# Fitting a minibinder to the aromatic face of a DUF3795 protein

A phenylalanine juts from a helix near the N-terminus of our target, a DUF3795 domain-containing protein from Lentisphaerota. Together with nearby tyrosines and aliphatic side chains, it offers an oily surface to a 64-residue minibinder.

The target sequence: MIPSDHFVRFYNEVFKYLDAHGGLEDYFLAVSKQQEFHCLEDFKTKGLQGVYDYYVKIRREENCGLDMVMEPGCLQLIMTLCPSLSKAMDNDAGACPRYCDHCPGWVLPVYTKAGLYIIYDLMGHDQPQCHSWILDNIDQAKQKLQEVQKERPTAKLLKNF

The starting binder: SSPAVERLKREAAFFVEFFRRNAARYADSDDLIVSRSPVDDLRVVVIVLDARTAELDVFLEPRQ

A model of the two together, with the target as the first chain:
Amino acid sequence: MIPSDHFVRFYNEVFKYLDAHGGLEDYFLAVSKQQEFHCLEDFKTKGLQGVYDYYVKIRREENCGLDMVMEPGCLQLIMTLCPSLSKAMDNDAGACPRYCDHCPGWVLPVYTKAGLYIIYDLMGHDQPQCHSWILDNIDQAKQKLQEVQKERPTAKLLKNF
Amino acid sequence: SSPAVERLKREAAFFVEFFRRNAARYADSDDLIVSRSPVDDLRVVVIVLDARTAELDVFLEPRQ
């Protein structure tokens, strides 16, 4: 199901409210716990393939511009058009500056519980594009972080390791 | 009601549960008002959360 303007508007205003009054990160954690019922078991039991299968479903249901590259020990998610941020930016009230923070806010704790490692590049929060790398081995994750940071020296990368 | 409206109601209820669990933090906060953009599928969507009482009012006008 494509995210509706109503849903994106609701999220956008809730995030502004919580950012102003406190508790935004706690809210992301609450969302994370709720999302475990949809994906955690598959991530734990199927590893990178479980993550791949989940995002095939998300791409179809939300009509994302999403390229996925599976390599041994590494899944790359290349969001070329995020429908959620696009609708937040088109909103007449303006996008919350922290709108994109909700994605790593909920998903990183899930990857940690699944024993997977993630590197997340939000690409400045001002375009409907982002990148993430999910890895199943800590040494490979550390090497990937160095490679990505070398290629993108000014990027602010988020990680769960 | 439509699947989009039902999803919105579920997400609003989820937020209200979070809000109630953390009520002390918001005791002196302003009310949350999620008001309206015109939407092709719905006429007006207004969500009002009273910060003092944690009561949620949702005013949805589905497309005729």
């Amino acid at each position: 199901m494509i995210p509706s303007d109503h849903f994106v508007r609701f999220y956008n205003e809730v995030f502004k409210y919580l950012d102003a009054h406190g508790g935004l990160e706690d809210y992301f954690l609450a969302v994370s716990k709720q999302q475990e019922f949809h994906c955690l078991e598959d991530f734990k039991t199927k590893g990178l393939q479980g993550v791949y299968d989940y995002y095939v479903k998300i791409r179809r249901e939300e009509n994302c511009g999403l390229d996925m590259v599976m390599e041994p020990g590494c899944l790359q998610l290349i969001m070329t058009l995020c429908p959620s941020l696009s609708k937040a930016m088109d909103n007449d009230a303006g996008a919350c500056p922290r709108y994109c923070d909700h994605c790593p806010g909920w998903v990183l704790p899930v990857y940690t519980k699944a024993g997977l490692y993630i590197i997340y590049d939000l690409m400045g929060h001002d375009q409907p594009q982002c990148h993430s790398w999910i890895l199943d081995n800590i040494d490979q994750a550390k090497q990937k972080l160095q490679e990505v940071q070398k290629e993108r020296p000014t990027a602010k990368l988020l990680k769960n390791f | 009601s439509s699947p989009a409206v039902e999803r919105l109601k579920r997400e609003a209820a989820f937020f209200v549960e979070f809000f109630r669990r953390n009520a002390a933090r918001y005791a002196d906060s302003d009310d949350l008002i999620v008001s309206r953009s015109p939407v092709d599928d719905l006429r007006v969507v207004v969500i009002v959360l009273d910060a003092r009482t944690a009561e949620l009012d949702v005013f949805l006008e589905p497309r005729q």

That phenylalanine is target F10. The binder's first helix lies across it and reaches target Y17, L18 and Y27, while two binder strands cover the area around target H6, R9 and F10.

All structures and binding effects described here come from computation rather than experiment. Each candidate is built from, and compared with, the best design so far, called the working design.

## The aromatic face of the binder helix

The first candidate combines F18K and Y26Q, and is predicted to weaken binding greatly. In the starting design, binder F18 rests against target L18, D26 and Y27. Binder Y26 lies against target Y17, L18 and H21 and hydrogen-bonds to the backbone of G22. With both rings replaced by flexible polar chains, the binder has no reliable modelled position. Lost hydrophobic packing is a likely cause, though the two effects cannot be separated.

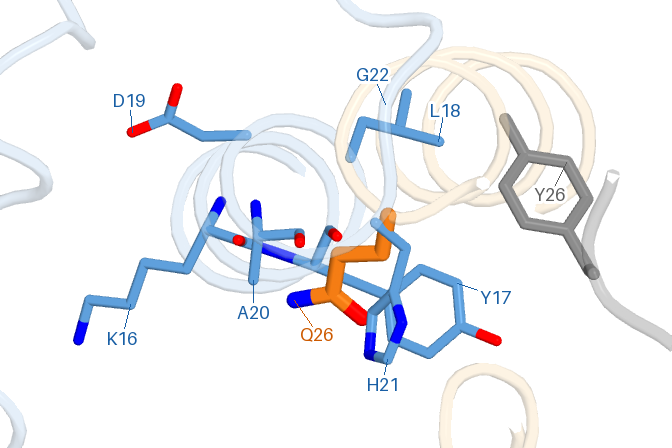
Y26Q, with the variant overlaid on the earlier pose, showing the old side chain in gray, the new one in orange and target residues including Y17, L18, H21 and G22 in blue. Dashes in these pictures mark polar contacts in a single prediction; only those that persist from model to model count as bonds in the text.

F15L with Y26M is also predicted to be strongly deleterious. Binder F15 normally sits among target F10, V14, L18 and Y27. Both replacements are hydrophobic, yet the complex cannot be modelled with confidence, suggesting that oiliness alone is insufficient at one or both positions.

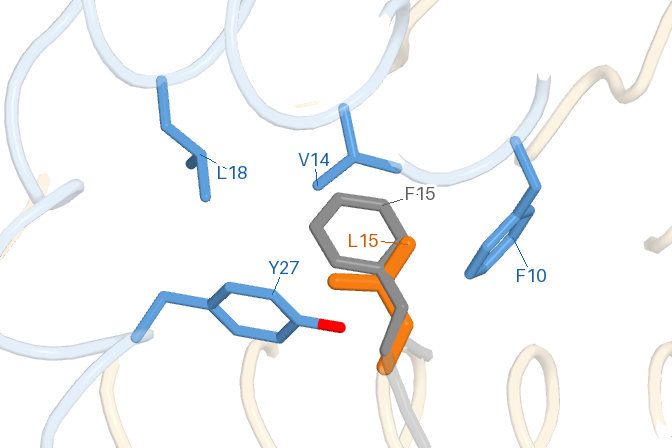
F15L beside target F10, V14, L18 and Y27.

E11Y is predicted to be neutral. The binder's glutamate lies against target F7, whereas the tyrosine reaches target F10 and Y11. This looks like an even exchange of packing partners, and the working design keeps E11.

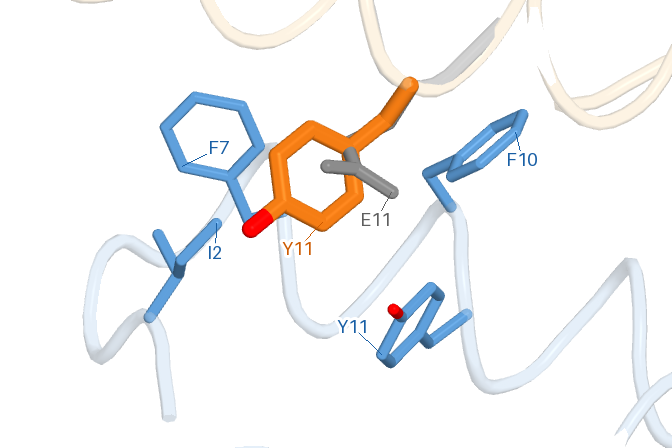
E11Y with target I2, F7, F10 and Y11.

Pairing A12V in the helix with A51E in a loop leaves predicted binding about the same. Valine touches target F10 as alanine does, while the glutamate gives up a glancing contact with target Y17. Elsewhere, binder L32 gains target V14, but contacts including that of binder I47 with target F10 fade. Neither substitution is kept.

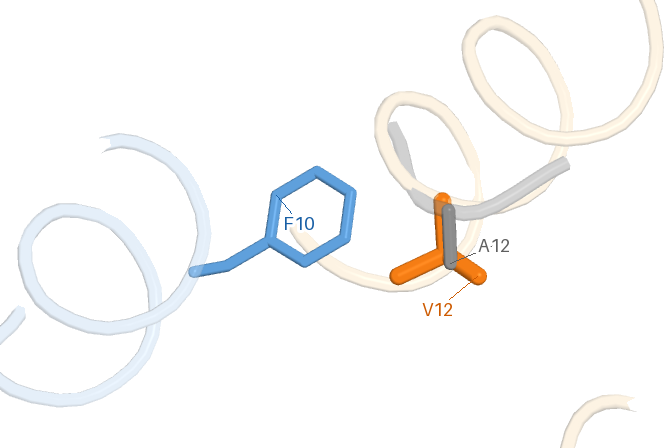
A12V next to target F10.

A large loss of binding is predicted for L8P with F18I. Binder L8 ordinarily covers target H6 and F10, and this candidate has no dependable pose. Proline may disturb the helix, and isoleucine may fill the space beside target Y27 less well than a ring. Either could be responsible.

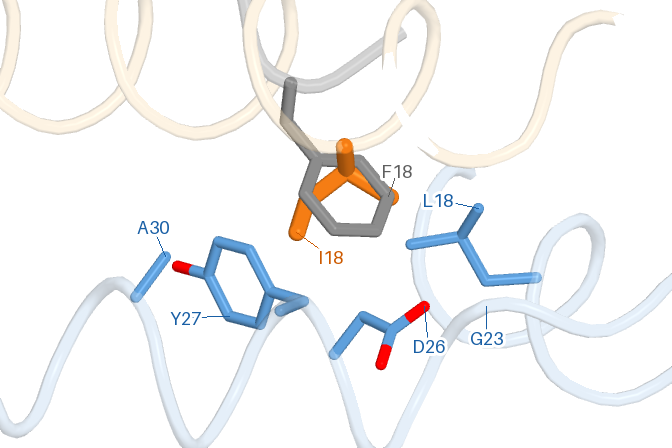
F18I among target L18, G23, D26, Y27 and A30.

F18Y makes little predicted difference. The added hydroxyl hydrogen-bonds to the backbone of target G23, and the ring stays against target D26 and Y27 but leaves L18. The gain and loss may cancel, and the starting sequence remains the working design.

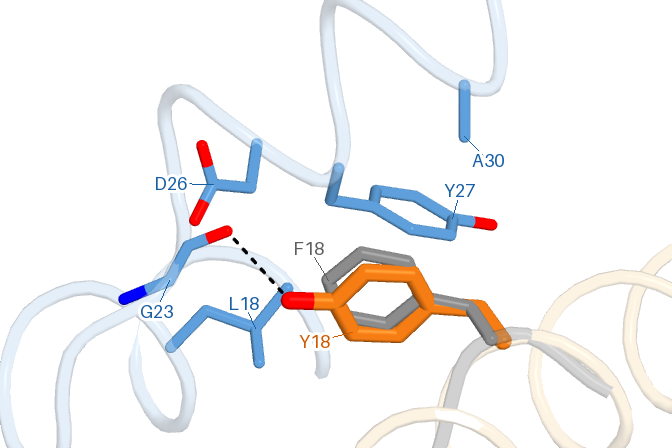
F18Y with target L18, G23, D26 and Y27.

Together, F18W and V44Y are predicted to strengthen binding greatly. Tryptophan retains the contacts with target L18, D26 and Y27, and its broader ring extends to G23. Binder position 44, on the second strand, has no lasting contact before or after.

The binder also shifts: its R7 hydrogen-bonds to the backbone of target I2, and its L8 and F15 meet target F7 while leaving F10 and L18, respectively. The contacts point toward the tryptophan, although this pair alone cannot assign credit. Both substitutions enter the working design.

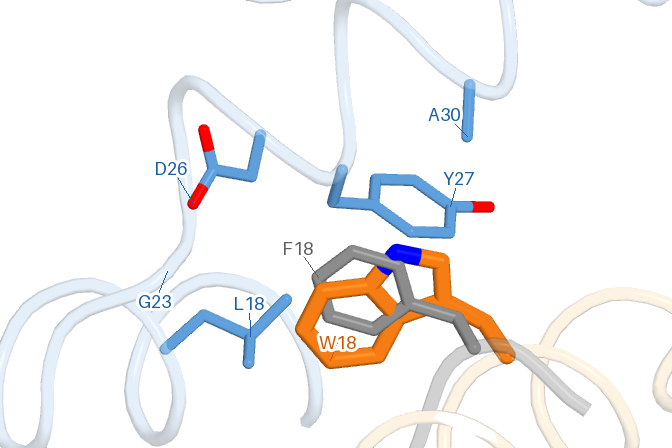
F18W among target L18, G23, D26, Y27 and A30.

## The second strand and the polar rim

I47A is predicted to be strongly deleterious. From the second strand, binder I47 touches target F10, which alanine no longer reaches. The pose moves, binder R7 trades its bond to target I2 for a salt bridge with target E62, and binder F15 loses target F7 and Y11. The isoleucine's bulk may help seat the whole binder, and it stays.

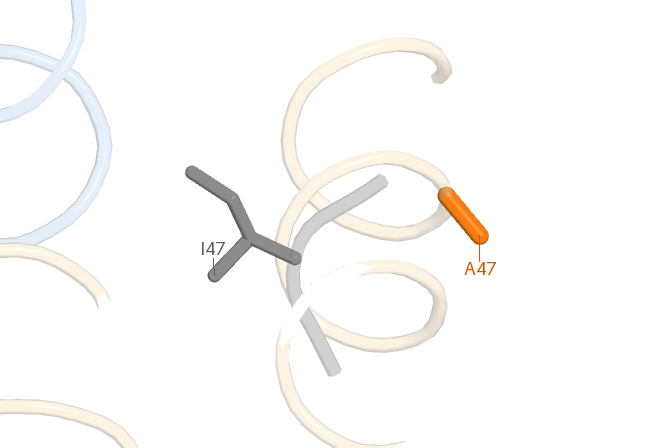
I47A, with the old binder overlaid on the new pose and no target residue near enough to draw.

For R25N, the prediction is neutral. Binder R25, late in the helix, forms a salt bridge with target D26, while asparagine finds no regular partner. Salt bridges at an interface's edge often contribute little because water competes for both charges, which may apply here. The working design is unchanged.

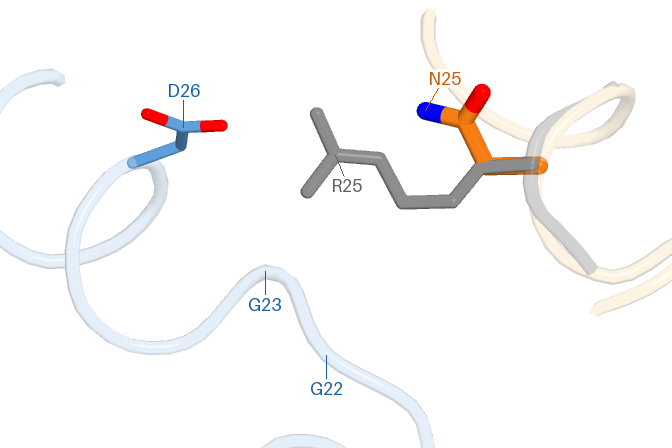
R25N near target G22, G23 and D26.

L49F likewise has no clear effect on predicted binding and is not retained. Either side chain at this second-strand position meets target F10, and binder L56 now touches it too. Leucine seems to supply enough hydrophobic surface already.

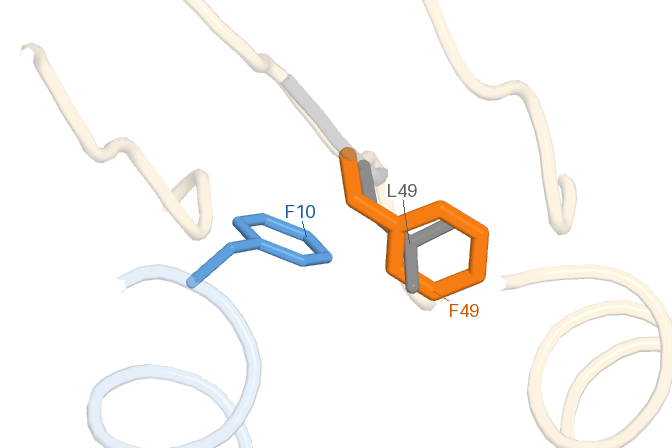
L49F beside target F10.

## Around target Y17 and Y27

The candidate carrying F14M and Y26Q is predicted to bind much more weakly. Binder F14 spans target Y27, A30, V31 and Q34, whereas methionine only grazes Q34. Glutamine at binder position 26 loses both the tyrosine's packing and its hydrogen bond to target G22. Separate patches loosen at once, so neither substitution can take the blame alone.

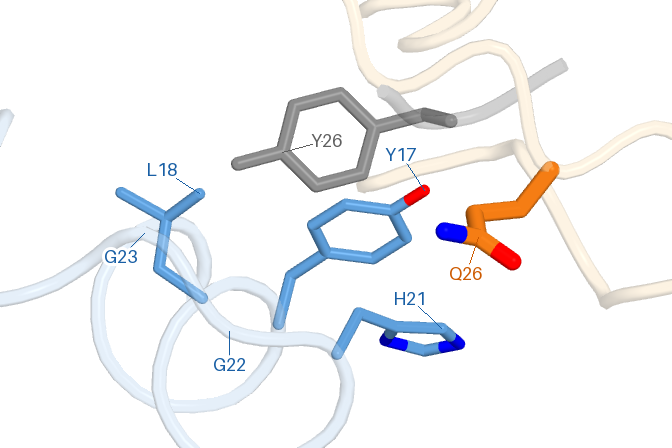
Y26Q with target Y17, L18, H21, G22 and G23.

W18F is predicted to weaken binding sharply. The smaller ring loses target G23 and the binder shifts, breaking the bond between its R7 and target I2 and drawing its F15 away from target F7 and Y11. Because binder Y44 is still present, this candidate isolates the tryptophan and supports it as the main source of the earlier gain. W18 stays.

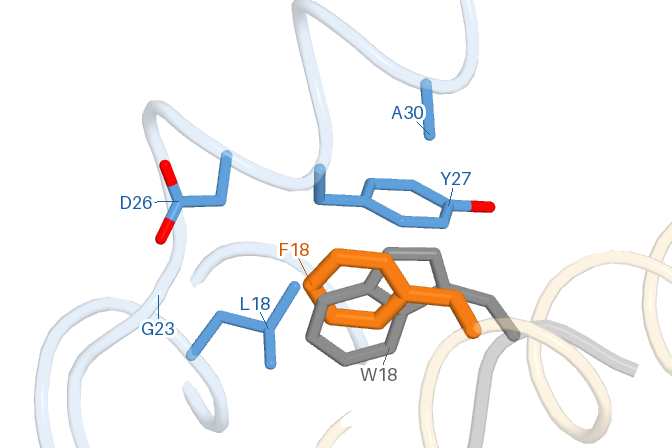
W18F among target L18, G23, D26, Y27 and A30.

## The first strand

R36E is predicted to be deleterious and is set aside. Binder R36 only brushes target R9, while the glutamate variant hydrogen-bonds to it through the binder backbone. A new bond and a negative charge near an arginine both look attractive, so the contacts do not explain this result.

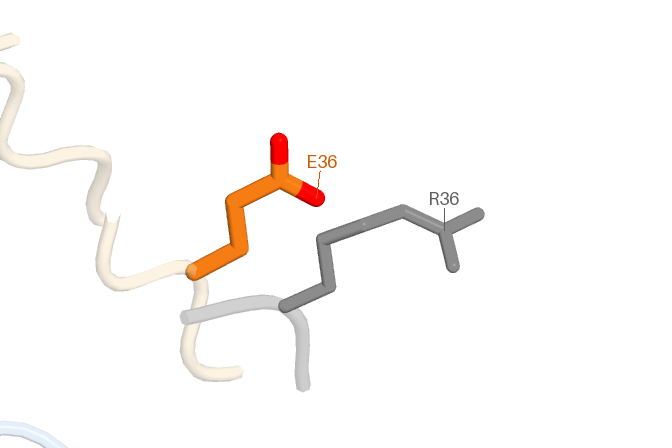
R36E, with no target residue close enough to be shown.

## From target Y27 across to F10

F14P comes out as neutral in the prediction and is not carried forward. The binder ring's contacts with target Y27, A30, V31 and Q34 disappear, while binder W18 gains target A30 and loses L18. Despite its broad footprint, F14 appears dispensable. By inference, Y26Q is the likelier cause of the loss seen when it accompanies F14M.

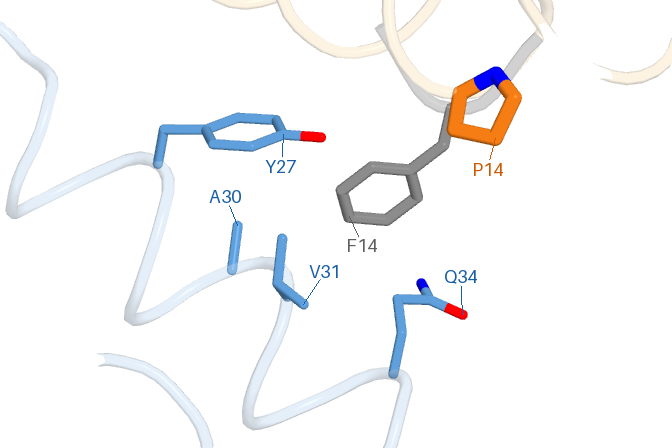
F14P facing target Y27, A30, V31 and Q34.

Combining W18M with R25Y is predicted to be highly deleterious. Methionine settles against target Y27, A30 and V31, leaving the tryptophan's place by L18, G23 and D26. The new tyrosine touches target G23 and replaces the salt bridge to D26 with a hydrogen bond. Other hydrogen bonds appear, including one from binder D31 to target Y17, but apparently cannot compensate. Given W18F, losing the tryptophan is the more plausible cause.

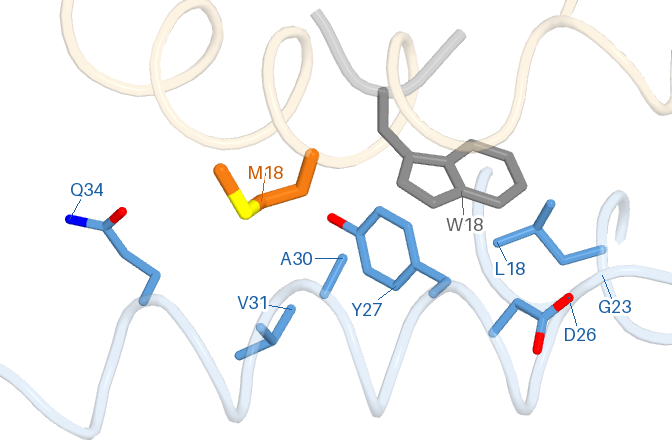
W18M with target L18, G23, D26, Y27, A30, V31 and Q34.

F15P is predicted to be beneficial and joins the working design. Before the substitution, binder F15 touches target F7, F10, Y11, V14 and Y27; proline keeps only F7, Y11 and Y27. Reduced contact does not explain a gain, and proline usually strains a helix. Its compact ring or a local bend might let neighboring residues settle better, but that is conjecture. The earlier F15L offers no clean comparison, since it comes with Y26M and without W18.

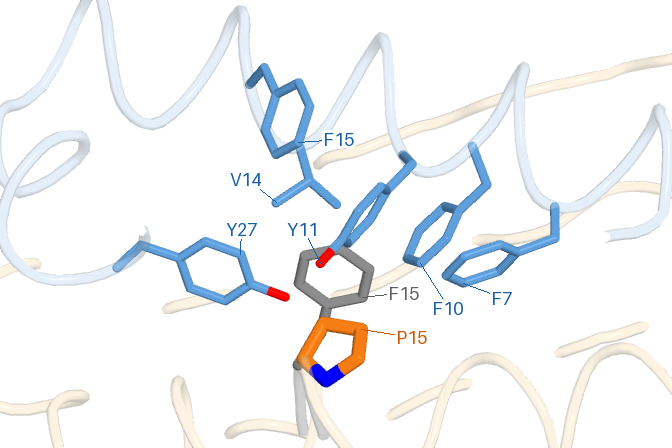
Binder F15P among target F7, F10, Y11, V14 and Y27.

In this proline-containing design, I47A is again predicted to weaken binding greatly. Binder I47 still rests on target F10, and with alanine there the binder cannot be placed reliably. A similar result in both backgrounds suggests that this side chain matters, whether for the contact itself or for supporting the binder's fold.

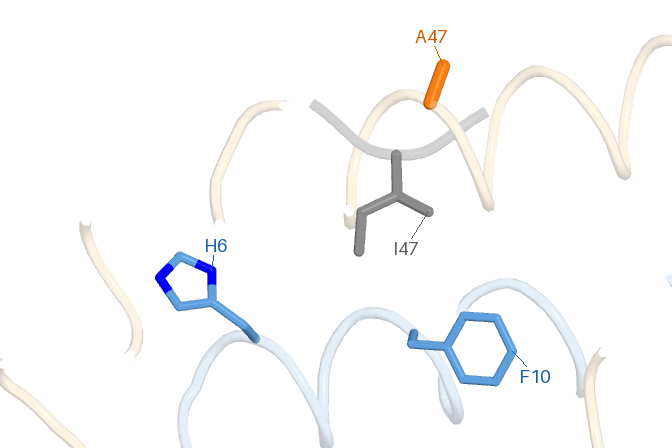
I47A near target H6 and F10.

## The whole interface

The best design overall carries F15P, F18W and V44Y: SSPAVERLKREAAFPVEWFRRNAARYADSDDLIVSRSPVDDLRYVVIVLDARTAELDVFLEPRQ

It is predicted to bind far more strongly than the starting design, and its interface is modelled with confidence.

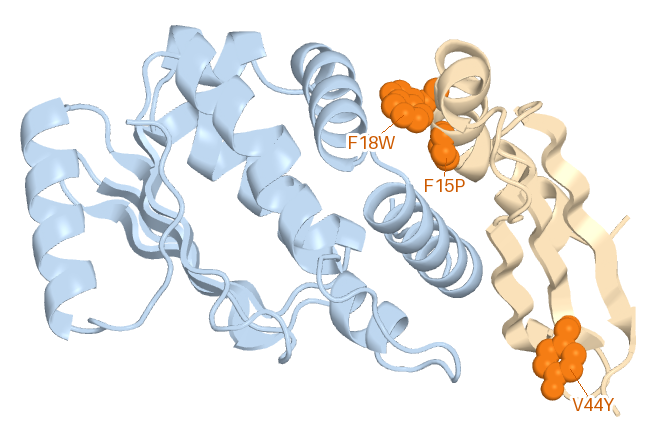
The final complex, with the target in pale blue, the binder in pale orange and side chains that differ from the start as orange spheres.

The predictions favor a binder that covers target F10 and the neighboring surface around Y17, L18 and Y27 with well-fitted hydrophobic side chains. The clearest preferences are tryptophan at binder position 18, against target L18, D26 and Y27, and a bulky aliphatic residue such as isoleucine at position 47, against target F10. Tyrosine at binder position 26, which combines ring packing with a hydrogen bond to the target backbone, also looks important, although it is only ever replaced alongside another substitution. With W18 present, proline is favored over phenylalanine at binder position 15, a local result that should not be extended to helices generally.

Binder positions 11, 12, 14, 25, 49 and 51 each tolerate at least one alternative, with no predicted gain from extra bulk at 11, 12 or 49. The predictions argue against shrinking W18 or I47, removing the ring at 26 or placing glutamate at 36, and, less certainly, against proline at 8.